# A nanobody against a Corynebacterium HNH endonuclease motif protein

The surface this nanobody covers has two parts: a face of strands rich in aliphatic and aromatic side chains, and a helical stretch running from hydrophobic residues to a pair of arginines. It belongs to an HNH endonuclease signature motif containing protein from Corynebacterium. All structures and binding effects here are computed, not measured, and could be wrong.

Target: MDQAAMRVSPAYSTPPLIGAYVEGRDGVCRWPGCNRPAFSCQKDHRIDFSEGGKTTAGNLASLCQHHHNIKTDRSAFYIMDPHSGDIVWLFQDGRWEYDEPQGPLATKNKNWALTVAQAIAARRRNAAKERTDT

Starting nanobody: EVQLVESGGGLVQPGGSLRLSCTTSTSSRLVLNMGWYRQAPGKQRELVASINVFRTTDYADSMKGRFTISRDNARNTVFLEMNNLTTEDTAVYYCNAELISVSGEIGDYWGQGTQVTVSS

Numbering is sequential along each chain and follows no antibody scheme. Residues are the binder's unless marked as the target's. Each variant is built on the current lead, initially the starting nanobody, and compared with it.

## CDR2 and the strand face

What would you expect S27Y/F54Y to do to binding strength?

Result: Probably weaken it greatly. S27 only grazes target D93 and G94, while F54 nestles among target V88, Y98, W112 and V116. The variant has no reliable pose. Burying a hydroxyl at 54 may be costly, though Y27 could also be responsible.

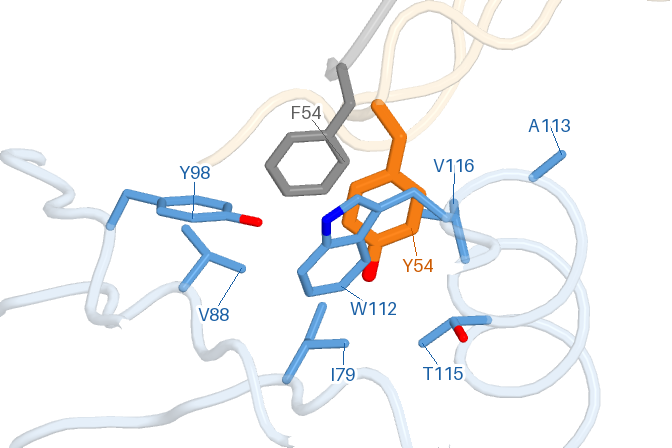
F54Y overlaid on the lead's pose near target V88, Y98, W112 and V116, with the old side chain gray, the new one orange and target residues blue. Here and below, any dashes link polar atoms that lie close in one sampled model; a bond that most other predictions lack is treated as absent in the text.

Is F54L/D108E going to bind worse?

Result: No, it is predicted to bind better and becomes the current lead. L54 keeps target V88, Y98 and W112 but gives up V116. In CDR3, E108 preserves the salt bridge to target R124, perhaps more comfortably with its longer reach. Framework N73 also gains contact with target W96. Neither substitution can claim sole credit.

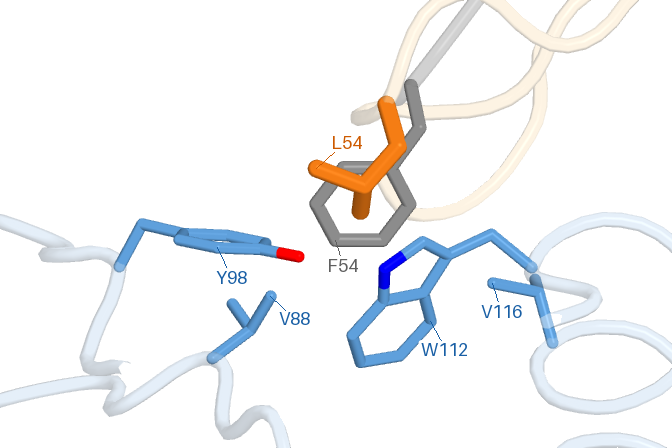
F54L beside target V88, Y98, W112 and V116.

Does V53I/L54F help or hurt?

Result: It hurts predicted binding, so the lead stands. I53 rests on target W96 as valine does, and F54 recovers target V116, but V102 in CDR3 loses target A76. These small shifts do not clearly explain the decline.

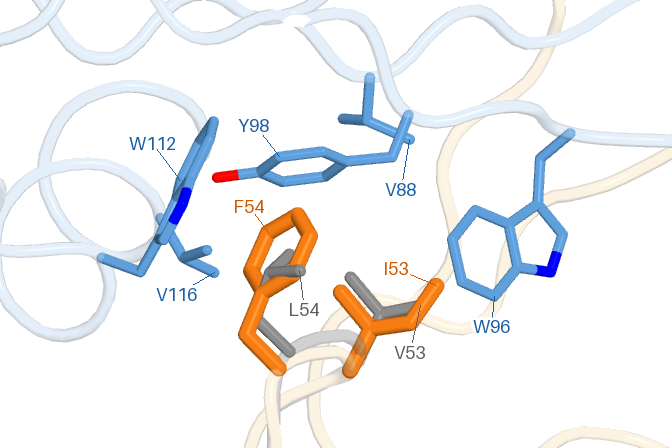
V53I/L54F with target V88, W96, Y98, W112 and V116.

## CDR1, between strands and helix

Would S28D/L32Y/N52S/V53L make a better binder?

Result: Probably not; it looks far worse, with no dependable pose. In the lead, S28 skims the loop around target Q92, L32 bridges target I79 and I120, and V53 meets target W96. N52 touches target V116 and hydrogen-bonds to the backbone of target W112. Tyrosine may crowd position 32, and serine may be too short for that bond.

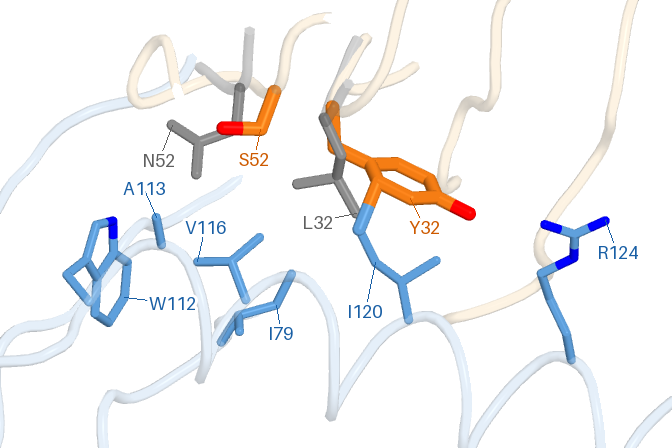
L32Y/N52S near target I79, W112, V116 and I120.

Is S27D/L32I/G104E/E108L a gain or a loss?

Result: Seemingly a heavy loss, and the pose is uncertain. L108 cannot form the salt bridge to target R124. Replacing G104, whose backbone bonds to target R123, may strain CDR3. Meanwhile I32 reshapes a hydrophobic contact, and D27 brings a negative charge near target D93.

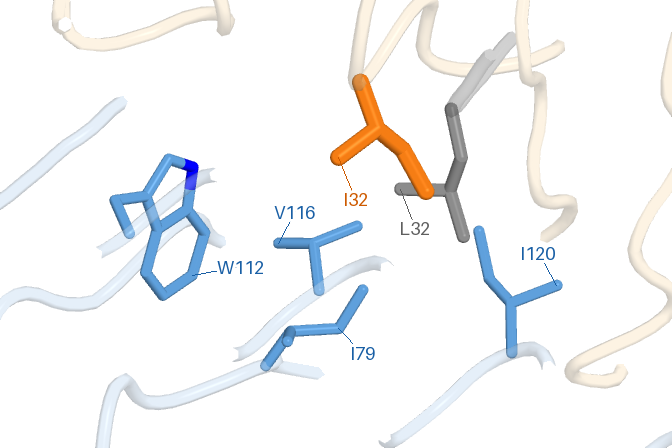
L32I near target I79, W112, V116 and I120.

Imagine the lead with only L30F/E108Y changed. How would its affinity compare?

Result: Predicted affinity is much lower, and no convincing pose emerges. L30 lies on target L90 and W96, where a rigid ring may not fit. Tyrosine at 108 again removes the charge that pairs with target R124.

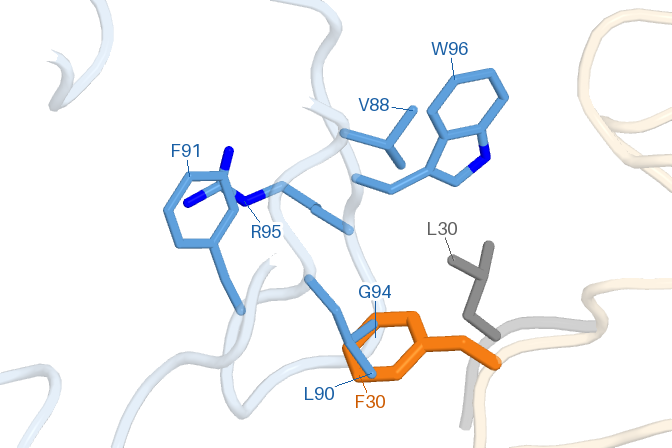
L30F overlaid on the lead's pose near target V88, L90 and W96.

## CDR3 and the target's arginines

What should L54F/E98F/S101N/I106Y do to binding?

Result: Probably strengthen it, and this becomes the current lead. F98 surrenders a salt bridge to target R124 but lies against target I120, R123 and R124. Y106 trades target I120 and R124 for A119, keeps R123 and adds a backbone hydrogen bond to it. Aromatic rings can stack against arginine side chains, which may explain the gain, although the four changes are not separated.

F54 regains target V116, while N101, like serine, hardly engages. Elsewhere, S28 bonds to the backbone of target Q92, L32 shifts from target I120 to V116, and N33 picks up target I120. N52 loses its hydrogen bond, and N73 leaves target W96.

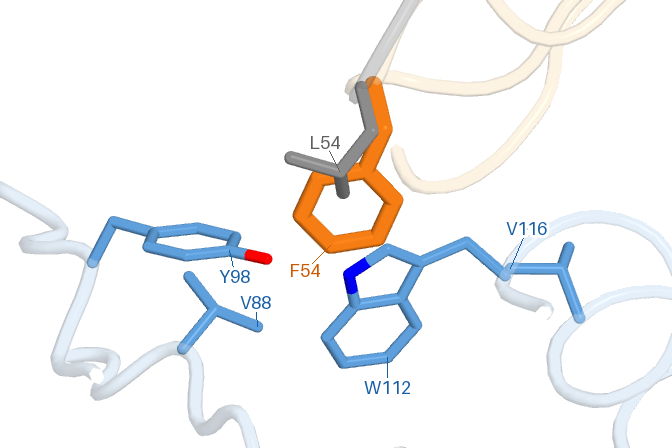
L54F among target V88, Y98, W112 and V116.

Will V53I/S103R bind worse?

Result: No, about equally by prediction, and the lead stays. I53 keeps the contact with target W96. S103 only brushes target R74 and F77, whereas R103 presses against target R74. Repulsion between the two positive charges may cancel the added contact.

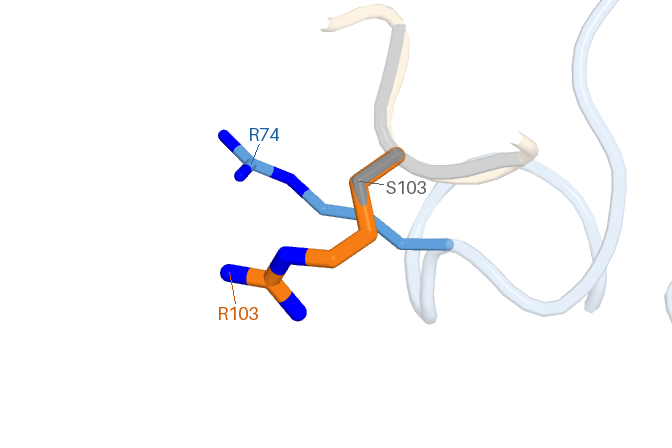
S103R beside target R74.

## The hydrophobic contacts of all three loops

Does L30I/V53E/F98V/V102S help or hurt?

Result: It hurts badly in the prediction, leaving no trustworthy pose. E53 puts a charge where valine meets target W96, and S102 puts a hydroxyl where valine contacts target A76, L90, F91 and Q92. V98 removes the ring along the helix, and I30 changes the shape presented to the strands. Several hydrophobic contacts probably suffer together.

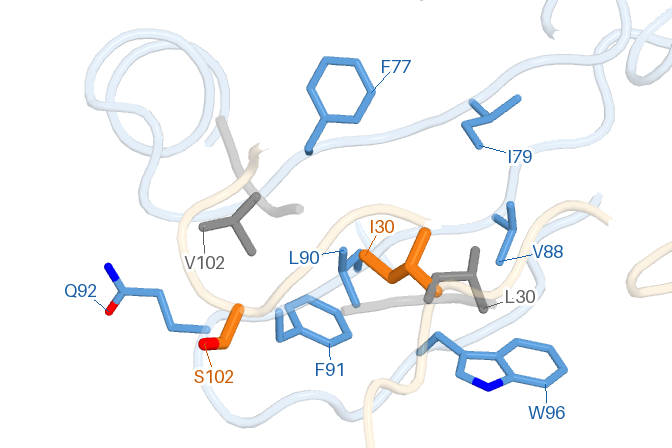
L30I/V102S overlaid on the lead's pose near target V88, L90, F91, Q92 and W96.

Would S28N/L30K/I100Y/S103R improve the binder?

Result: Probably not; it looks much worse and cannot be placed reliably. K30 brings charge to target V88, L90 and W96. Y100 may be too bulky where isoleucine meets target F77 and I79, and N28 may disturb the bond to target Q92. R103, tolerated earlier, is a weaker suspect.

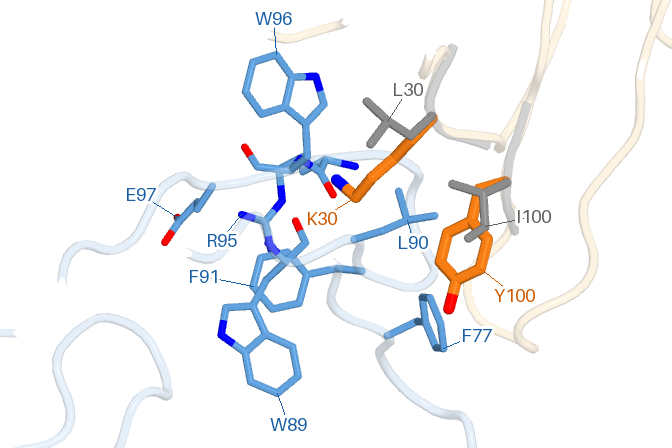
L30K/I100Y overlaid on the lead's pose near target F77, L90 and W96.

Is F54N/T56L/Y106R/G107R a gain or a loss?

Result: Seemingly a large loss, without a settled pose. N54 puts a polar amide in a hydrophobic pocket, and L56 enlarges the residue against target A113. The two new arginines replace residues next to target R123, where they would probably be repelled.

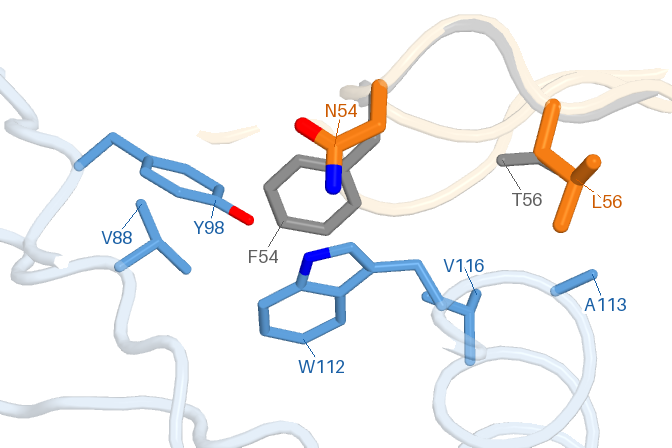
F54N/T56L overlaid on the lead's pose near target V88, Y98, W112, A113 and V116.

Suppose the lead carries L30V/L32Y/Y106I/E108Q. How does its affinity compare?

Result: It is expected to be far lower, and the pose is unresolved. V30 shortens the reach toward the strands, Y32 may crowd target I79 and V116, and Q108 neutralizes the partner of target R124. I106 removes a ring beside target R123, but earlier leads accommodate isoleucine there.

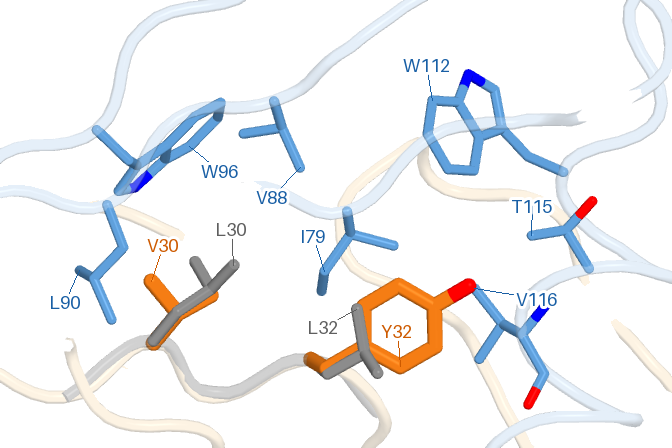
L30V/L32Y overlaid on the lead's pose near target I79, V88, L90, W96 and V116.

## The pocket at target W112 and the patch at target F77

What do you expect F54T/N101D to do to binding?

Result: Probably weaken it sharply; no firm pose is found. Small, polar threonine would leave the pocket at target W112 underfilled. N101 only grazes target F77 and L90, so position 54 is the likelier cause, though an acid beside those residues could contribute.

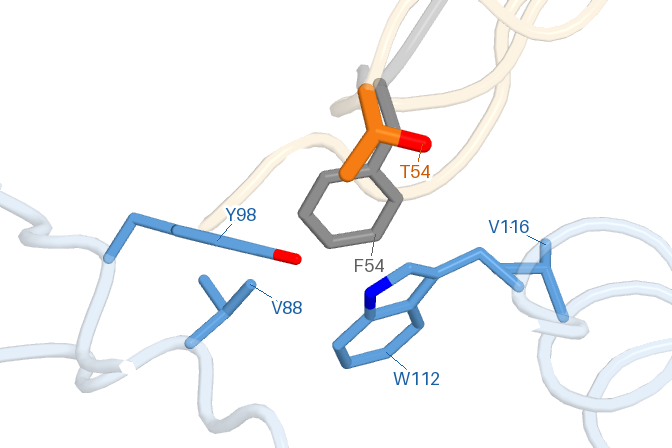
F54T with target V88, Y98, W112 and V116.

Is L30K/L32Y/F54Y/F98L going to bind worse?

Result: Yes, far worse by prediction, with no credible pose. K30, Y32 and Y54 each bring a charge or hydroxyl to a hydrophobic contact, and each appears in an earlier steep loss, though never alone. L98 also removes the ring beside the target's arginines.

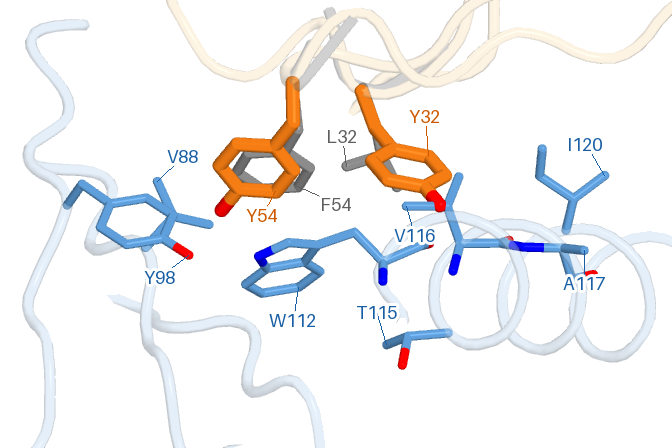
L32Y/F54Y overlaid on the lead's pose near target V88, Y98, W112 and V116.

Does L99A/I100V help or hurt?

Result: It helps predicted binding and becomes the current lead. Neither leucine nor alanine at 99 steadily touches the target. V100 keeps target F77 but releases I79. N73 returns to target W96, while S28 loses its bond to target Q92 and Y106 leaves target A119. The contacts do not explain the gain; smaller side chains may let CDR3 settle more easily.

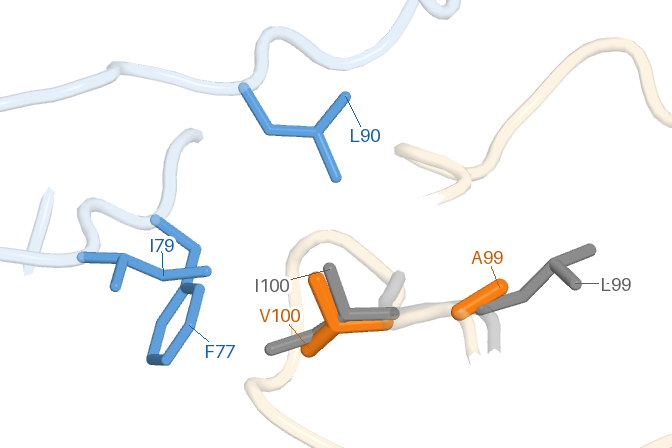
L99A/I100V near target F77, I79 and L90.

## What this target wants

This last lead is the best overall, with a confidently modelled interface and much better predicted binding than the start. It carries E98F/L99A/I100V/S101N/I106Y/D108E, with position 54 back at phenylalanine.

Final nanobody: EVQLVESGGGLVQPGGSLRLSCTTSTSSRLVLNMGWYRQAPGKQRELVASINVFRTTDYADSMKGRFTISRDNARNTVFLEMNNLTTEDTAVYYCNAFAVNVSGEYGEYWGQGTQVTVSS

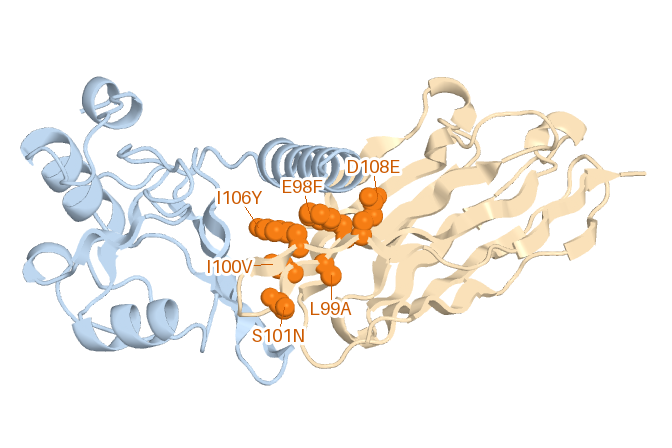
The final complex, with the target pale blue, the binder pale orange and side chains that differ from the start as orange spheres.

Since substitutions always come in groups, preferences at single positions are inferences. On the strand face, the predictions favor hydrophobic side chains of moderate size: L30 on target V88, L90 and W96, V53 on target W96, V100 on target F77, and V102 by target L90 and F91. Between strands and helix, they favor leucine at 32 and phenylalanine or leucine at 54.

Along the helix, they favor aromatic rings at 98 and 106 against target R123, and an acid at 108 paired with target R124, which also takes a hydrogen bond from framework Y37.

The predictions argue against polar side chains at 54, replacing L30 or L32, removing the charge at 108, and placing positive charge beside the helix's arginines. Every variant with one of these changes fares far worse.